# Fitting a nanobody to the helix and strand of a CheY-like protein

How can one binder cover greasy helical side chains while also satisfying an exposed strand and its nearby lysines? That is the problem this site on a CheY-like chemotaxis protein from Leeuwenhoekiella aestuarii poses for a 123-residue nanobody. All structures and binding effects here are computed predictions, not experimental findings.

Target: MEIEILIVDDDPIFHLMISNLLKNLGVSKIKSILDPKEGLNYLLTHKDVPDILFLDINMPKLSGWQLLDSLNNSKVDLLSMKIYIVTSSIDKYDKDKSKEYNIVNFLNKPLKPNTLRKIVVEF

Starting nanobody: QVQLQESGGGLVQAGGSLRLSCAASGQTFRLDFMGWFRQAPGKEREFVALIILPDGSTYYADSVQGRFTISRDNAETTVYLQMNSLKPEDTAVYYCAALRLDPDGTWDVEDYWGQGTQVTVSS

Predicted starting complex, target first:
């Protein structure tokens, strides 16, 4: 697969699980970043954005929304990147905040293989 | 080429204990995470325990918290899963897993999985 997927989540368990699922679907270009500040710096300093971003909201040093706010104030082309928010639950603040960004969908943890298959196949 | 080999599985009575081992070999660089997943017949693979190799931080599934302990050797090439107070519901094939985050930006996260070891808990 030529799809480039970036995963930003402070949960190492999520990275192990999603990497295995994505590789079983034939995705070979996966980048995993646990520290949201490193994820932000990566997106700010690289010329090309990934095709897909899986982004956790609730990270202790920098929330997923704060990361998106920082990108939105930059020259990064957020519209060329398909953004999926990954969370254990979603509240009204999250729904309101998502309207500010072109979020493709909210995904519940734990991710199911069929959910990922639809994302990869439909890309 | 990194290879993971599990050992220590077997048959045990409910309430008993087992200790699993997972030895990593063939690596030319340090792995970032090592841990255990399990799969019962007809079910999806589920997380059991994980250790962050550089700092020793541990994570457990709720279903095993307080009963299972993950640890590592000083060389960080072998991890152990001490399983106490075993229940029939713990019956599964236990897989060792490891992850190397790709720090060079090649989009090539490296996940590794063992062949599995059977644990059977009789009632």
């Amino acid at each position: 697969m030529e799809i480039e997927i970036l995963i930003v989540d402070d949960d190492p368990i999520f990275h192990l699980m999603i990497s295995n699922l994505l590789k079983n679907l034939g995705v070979s270009k996966i980048k995993s970043i646990l520290d949201p500040k490193e994820g932000l710096n990566y997106l700010l300093t690289h010329k090309d954005v990934p095709d897909i971003l899986f982004l956790d909201i609730n990270m202790p040093k920098l929330s997923g929304w704060q990361l998106l706010d920082s990108l939105n104030n930059s020259k990064v082309d957020l519209l060329s990147m398909k953004i999926y928010i990954v969370t254990s639950s979603i509240d009204k603040y999250d729904k309101d905040k998502s309207k500010e960004y072109n979020i493709v969908n909210f995904l519940n943890k734990p991710l199911k293989p069929n959910t990922l298959r639809k994302i990869v196949v439909e890309f | 080429q990194v290879q993971l080999q599990e050992s220590g599985g077997g048959l045990v009575q409910a309430g008993g204990s087992l200790r699993l081992s997972c030895a990593a070999s063939g690596q030319t660089f340090r792995l970032d995470f090592m841990g255990w997943f399990r799969q019962a017949p007809g079910k999806e693979r589920e997380f059991v325990a994980l250790i962050i190799l550089p700092d020793g931080s541990t994570y457990y599934a709720d279903s095993v918290q307080g009963r299972f302990t993950i640890s590592r050797d000083n060389a960080e090439t072998t991890v152990y899963l001490q399983m106490n107070s075993l229940k029939p519901e713990d019956t599964a094939v236990y897989y060792c897993a490891a992850l190397r985050l790709d720090p060079d930006g090649t989009w090539d996260v490296e996940d590794y999985w063992g062949q599995g070891t059977q644990v059977t808990v009789s009632s």

Numbering runs sequentially along each chain, without an antibody scheme. Each candidate is built on and compared with the reference, the best design so far.

## 1. Positions 33 and 99

Binder Phe33 rests against target Pro12 and Leu34, and binder Leu99 against target Leu16. Does changing phenylalanine 33 to leucine and leucine 99 to arginine improve or worsen binding?

Neither; the prediction is neutral. Leu33 shifts to target Leu16, while Arg99 hydrogen-bonds to target Ser19 and the His15 backbone. Contacts lost elsewhere in the binder's CDR3 loop may offset these gains.

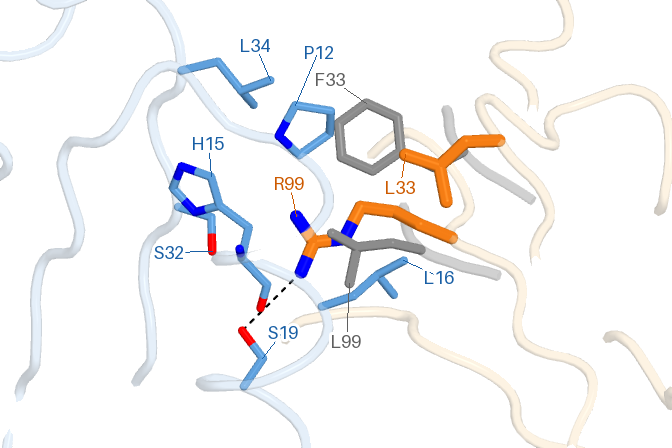
Phenylalanine 33 to leucine and leucine 99 to arginine (old gray, new orange), with target Pro12, His15, Leu16 and Ser19 in blue. These views use one predicted model apiece and draw its polar contacts as dashes; the text follows the consensus of the predictions, so the two can differ.

## 2. Positions 33 and 59

Unlike Phe33, binder Tyr59 has no steady target contact. How should we categorise phenylalanine 33 to isoleucine with tyrosine 59 to leucine?

As affinity-neutral in the model. Ile33 keeps only target Pro12, Leu59 reaches target Pro12 and Ile13, and binder Ile52 loses its contact. Hydrophobic packing seems merely redistributed.

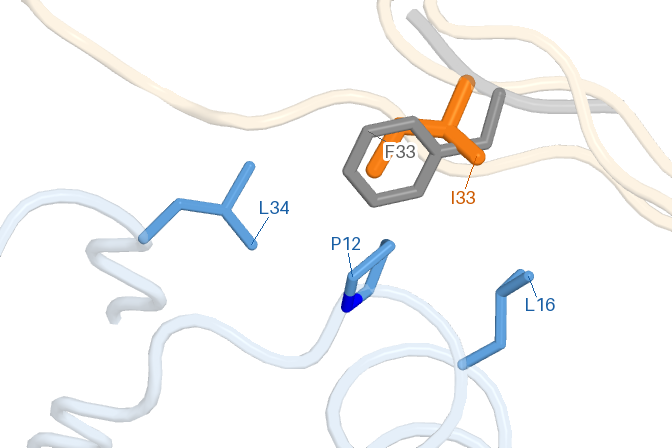
Phenylalanine 33 to isoleucine, with target Pro12, Leu16 and Leu34.

## 3. Positions 109 and 111

Binder Val109 lies against target Ile30, and binder Asp111 forms a salt bridge with target Lys23. How is binding affected by valine 109 to threonine and aspartate 111 to leucine?

Hardly at all, the model predicts. Thr109 adds a hydrogen bond to the Ile30 backbone, and Leu111 meets target Asn20 and Lys23, perhaps compensating for the lost bridge.

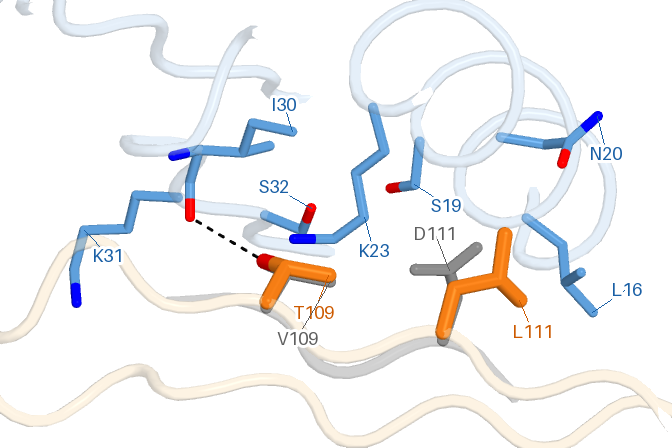
Valine 109 to threonine and aspartate 111 to leucine, with target Asn20, Lys23 and Ile30.

## 4. Position 101

Binder Leu101 touches target Leu34. Is leucine 101 to methionine bad news?

It is neither good nor bad for predicted binding. The longer side chain also reaches target His15 and Ser32, but binder Trp107 loses its backbone hydrogen bond with target Ile30, possibly cancelling the benefit.

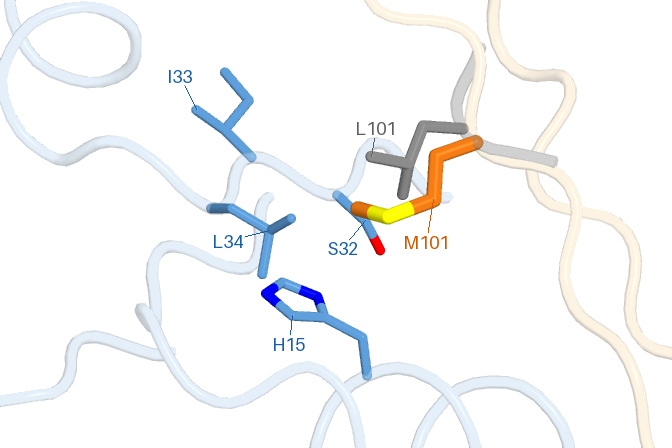
Leucine 101 to methionine, with target His15, Ser32 and Leu34.

## 5. Positions 99 and 105

Binder Leu99 contacts target Leu16, while binder Gly105 grazes target Lys31. Would leucine 99 to isoleucine and glycine 105 to alanine make the binder better?

Probably not; computed binding looks unchanged. Ile99 retains Leu16, and the Ala105 backbone bonds to Lys31. Other polar contacts appear as some loop packing disappears, suggesting an even trade.

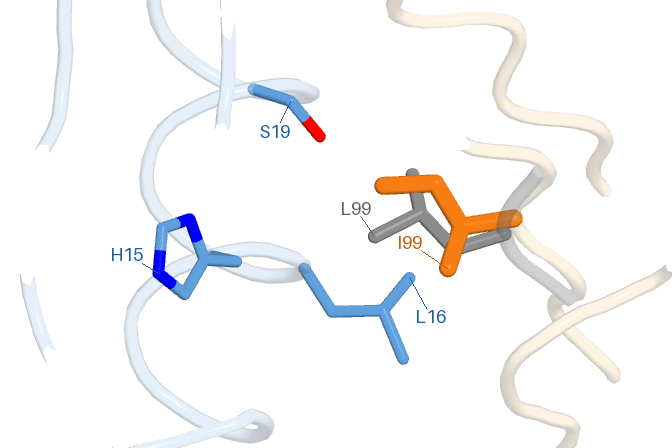
Leucine 99 to isoleucine, with target His15, Leu16 and Ser19.

## 6. Positions 97 and 105

Binder Ala97 and Gly105 only brush target Leu16 and Lys31, respectively. Is binding impaired by alanine 97 to phenylalanine with glycine 105 to alanine?

Yes, predicted binding suffers, and no reliable arrangement of the complex emerges. Since Ala105 is tolerated in candidate 5, crowding by Phe97 is a plausible but unproven cause.

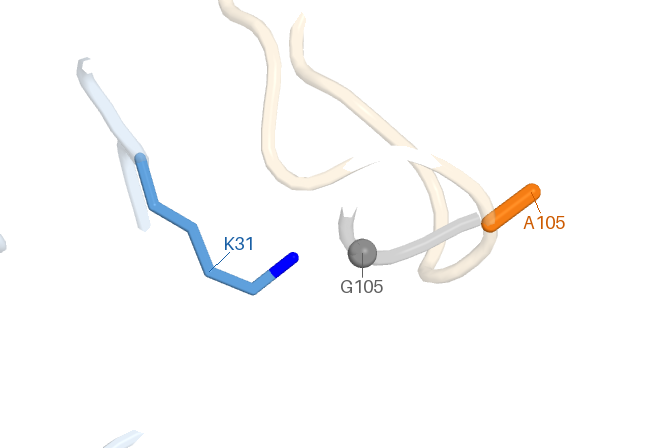
Glycine 105 to alanine near target Lys31, with the variant laid onto the reference's pose.

## 7. Positions 104 and 107

Binder Asp104 has no stable partner. Binder Trp107 nestles among target Glu4, Ile5, Leu6, Lys29, Ile30, Lys31 and Pro50 and hydrogen-bonds to target Tyr42. Do aspartate 104 to proline and tryptophan 107 to phenylalanine help or hurt?

They help predicted binding greatly, and this candidate replaces the start as the reference. Phe107 keeps most of the packing without the Tyr42 hydrogen bond, while binder Asp102 now leans on target Lys31 and bonds to the target's Ser32 backbone. Proline may stiffen the loop, or the smaller ring may fit better; their effects cannot be separated.

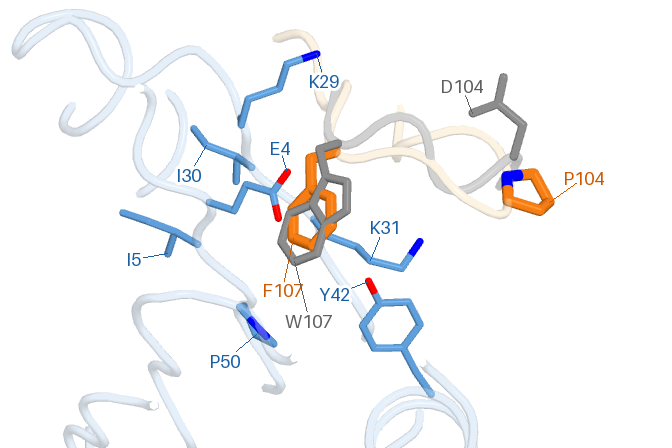
Aspartate 104 to proline and tryptophan 107 to phenylalanine, with target Ile30, Lys31, Tyr42 and Pro50.

## 8. Position 110

Binder Glu110 skims target Lys23. Does glutamate 110 to aspartate enhance affinity, reduce it or leave it alone?

It reduces predicted affinity sharply. Asp110 has no steady contact, and binder Asp102 loses its new packing and Ser32 bond. The shorter acid may favor a different loop shape.

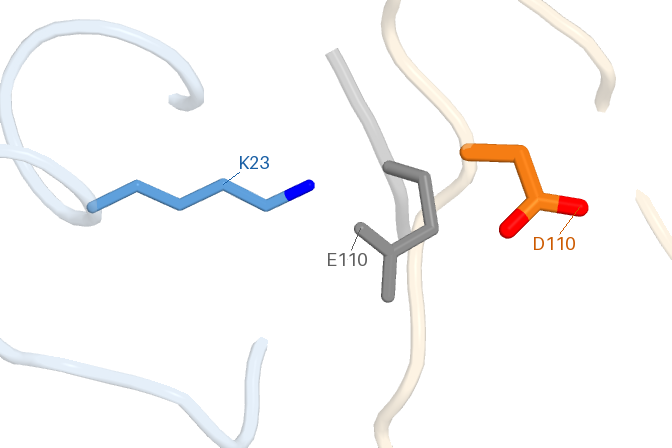
Glutamate 110 to aspartate, with target Lys23.

## 9. Positions 103 and 110

Binder Pro103 and Glu110 scarcely reach target Lys31 and Lys23, respectively. How does binding respond to proline 103 to serine and glutamate 110 to arginine?

Negatively, in the model. The Ser103 backbone bonds to Lys31, but binder Asp102 loses its salt bridge to that lysine, and Arg110 finds no lasting partner. Removing proline may loosen the loop.

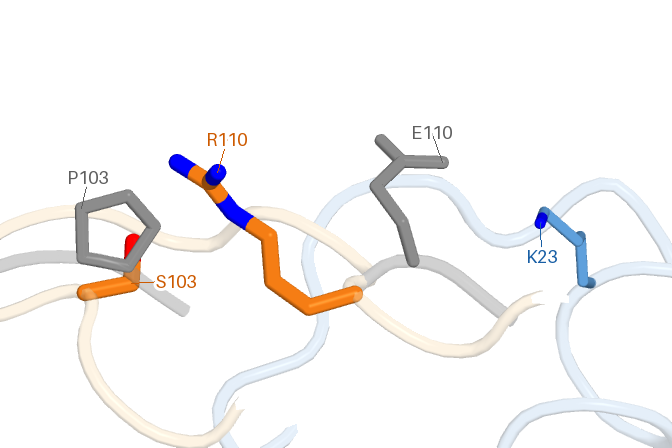
Proline 103 to serine and glutamate 110 to arginine, with target Lys23.

## 10. Position 105

Binder Gly105 lightly touches target Lys31. Does glycine 105 to aspartate spell trouble?

Yes, computed binding is far worse. Asp105 only grazes target Lys31 and His46, while binder Asp102 loses its hold on target Lys31 and Ser32. The added charge or reduced backbone freedom may distort the loop.

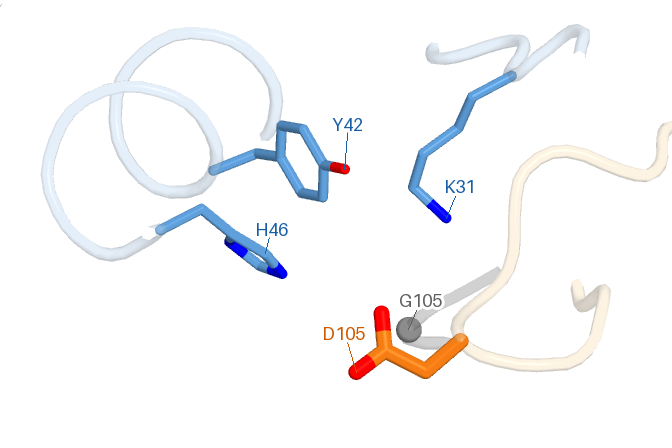
Glycine 105 to aspartate, with target Lys31, Tyr42 and His46.

## 11. Position 110

Binder Glu110 still sits just within reach of target Lys23. Would glutamate 110 to arginine alone make a better binder?

Probably, yes: predicted binding improves, making this the reference. Arg110 has no steady partner, so contacts do not explain the gain. The result points to Ser103 as the liability in candidate 9.

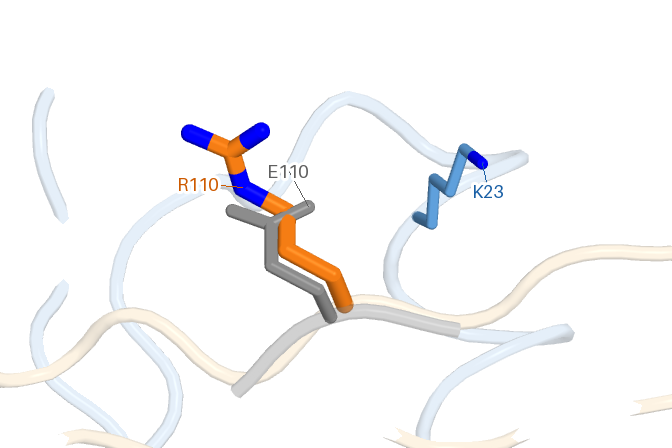
Glutamate 110 to arginine, with target Lys23.

## 12. Positions 108 and 109

Binder Asp108 and Val109 pair backbone to backbone with target Ile30, and the valine lies along target Ile30 through Ser32. Do aspartate 108 to asparagine and valine 109 to threonine impair binding?

Not at all; modelled binding is enhanced, and both join the reference. The backbone pairing persists, Thr109 adds hydrogen bonds to Ile30 and Ser32, and binder Arg110 bonds to the target's Ser28 backbone. Threonine's hydroxyl, on a valine-like frame, plausibly suits this polar edge. Still, neither substitution is tested alone, and candidate 3 carries Thr109 without a net gain.

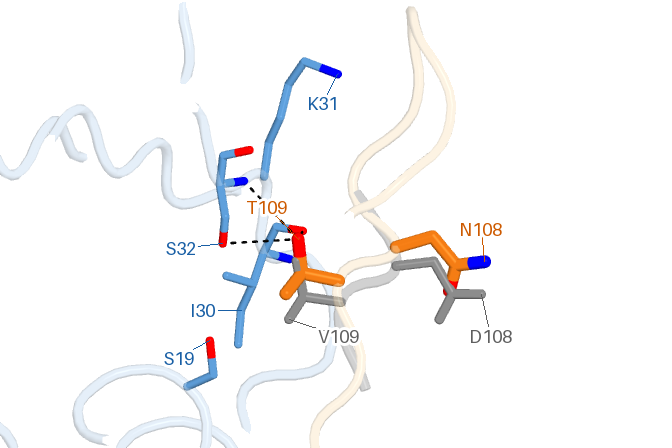
Aspartate 108 to asparagine and valine 109 to threonine, with target Ile30, Lys31 and Ser32.

## 13. Position 52

In CDR2, binder Ile52 covers target Pro12. Does isoleucine 52 to arginine strengthen or weaken binding?

It weakens predicted binding. Arg52 makes no steady contact, and binder Tyr59, which touches Pro12 in the reference, also lets go. A charged side chain probably makes a poor partner for this nonpolar ring.

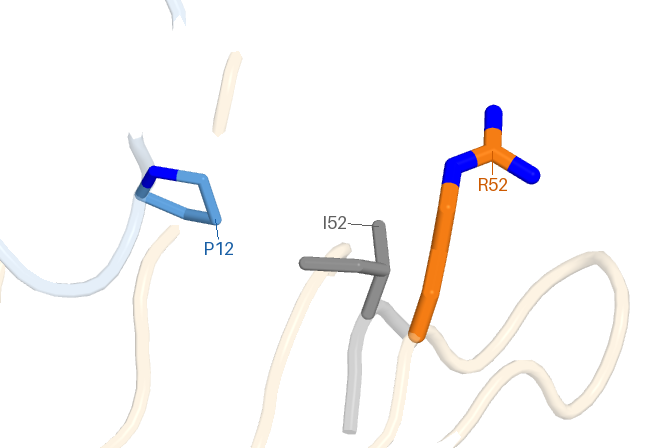
Isoleucine 52 to arginine, with target Pro12.

## 14. Positions 50 and 102

Binder Leu50 meets target Pro12, while binder Asp102 holds target Lys31 and Ser32. Where do leucine 50 to phenylalanine and aspartate 102 to asparagine fall: enhancing, reducing or neutral?

The pair is strongly affinity-reducing in the model. Phe50 adds target Ile13, but binder Ile52 and Tyr59 lose Pro12, and uncharged Asn102 hardly reaches Lys31. Both crowding and the missing salt bridge could contribute.

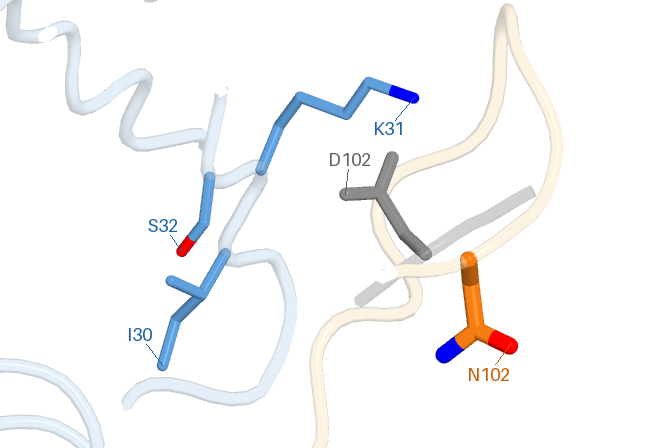
Aspartate 102 to asparagine, with target Lys31 and Ser32.

## 15. Positions 105 and 111

Binder Gly105 brushes target Lys31 and His46; binder Asp111 hydrogen-bonds to target Asn20 and pairs with target Lys23. Are glycine 105 to aspartate and aspartate 111 to leucine bad news?

Yes, predicted binding drops steeply. Asp105 bonds to His46, while Leu111 keeps some packing but forfeits the salt bridge and Asn20 bond. Given candidate 10, Asp105 may account for much of the loss.

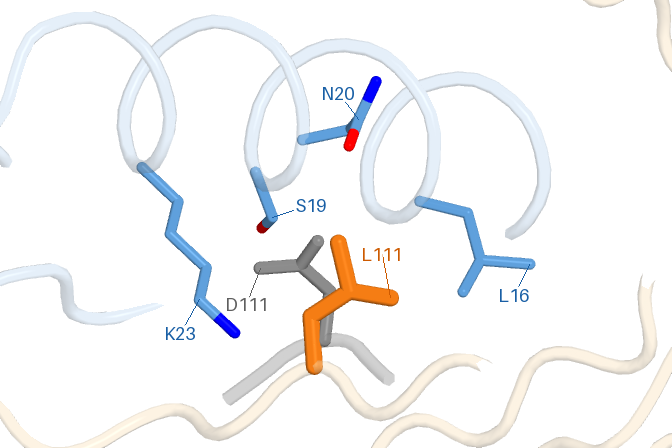
Aspartate 111 to leucine, with target Ser19, Asn20 and Lys23.

## 16. Positions 50 and 102

Binder Leu50 still touches target Pro12, and binder Asp102 bridges to target Lys31. Would leucine 50 to isoleucine and aspartate 102 to threonine be an improvement?

Probably not; computed binding looks worse. Ile50 keeps Pro12 and Thr102 hydrogen-bonds to Lys31, but the salt bridge and the bond to target Ser32 disappear. This again suggests, without isolating it, that the charge matters.

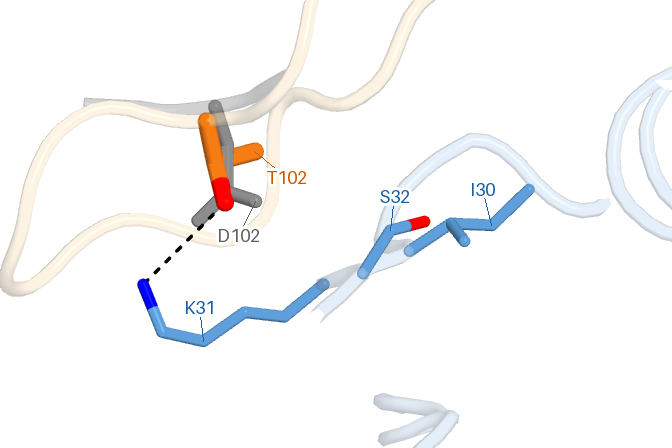
Aspartate 102 to threonine, with target Lys31 and Ser32.

## What this target wants

Candidate 12 is the best overall, with a confidently modelled interface and far better predicted binding than the start. It carries Pro104, Phe107, Asn108, Thr109 and Arg110.

Final nanobody: QVQLQESGGGLVQAGGSLRLSCAASGQTFRLDFMGWFRQAPGKEREFVALIILPDGSTYYADSVQGRFTISRDNAETTVYLQMNSLKPEDTAVYYCAALRLDPPGTFNTRDYWGQGTQVTVSS

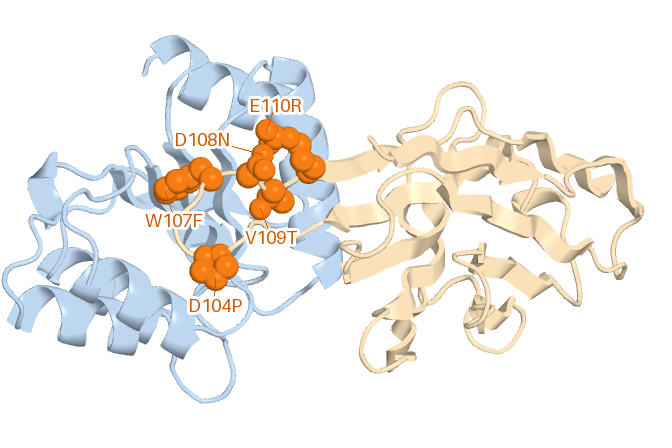
The final complex, with target pale blue, binder pale orange and side chains that differ from the start as orange spheres.

On the helix, the predictions favor nonpolar cover: binder Phe33, Leu50, Ile52 and Tyr59 surround target Pro12, while binder Phe37, Phe47 and Leu99 cover target Ile13, Leu16 and Met17. Binder Asp111 meets the polar end at target Asn20 and Lys23.

Along the strand, they favor a binder with a phenyl ring at 107, an acid at 102 facing target Lys31, and neutral polar residues at 108 and 109 whose backbones pair with target Ile30.

Binder residues with little side-chain contact matter too. The favored loop has prolines at 103 and 104, glycine at 105 and arginine at 110. The predictions argue against aspartate at 105 or 110 and arginine at 52, and more tentatively against bulk at 97 or giving up Asp102 or Pro103.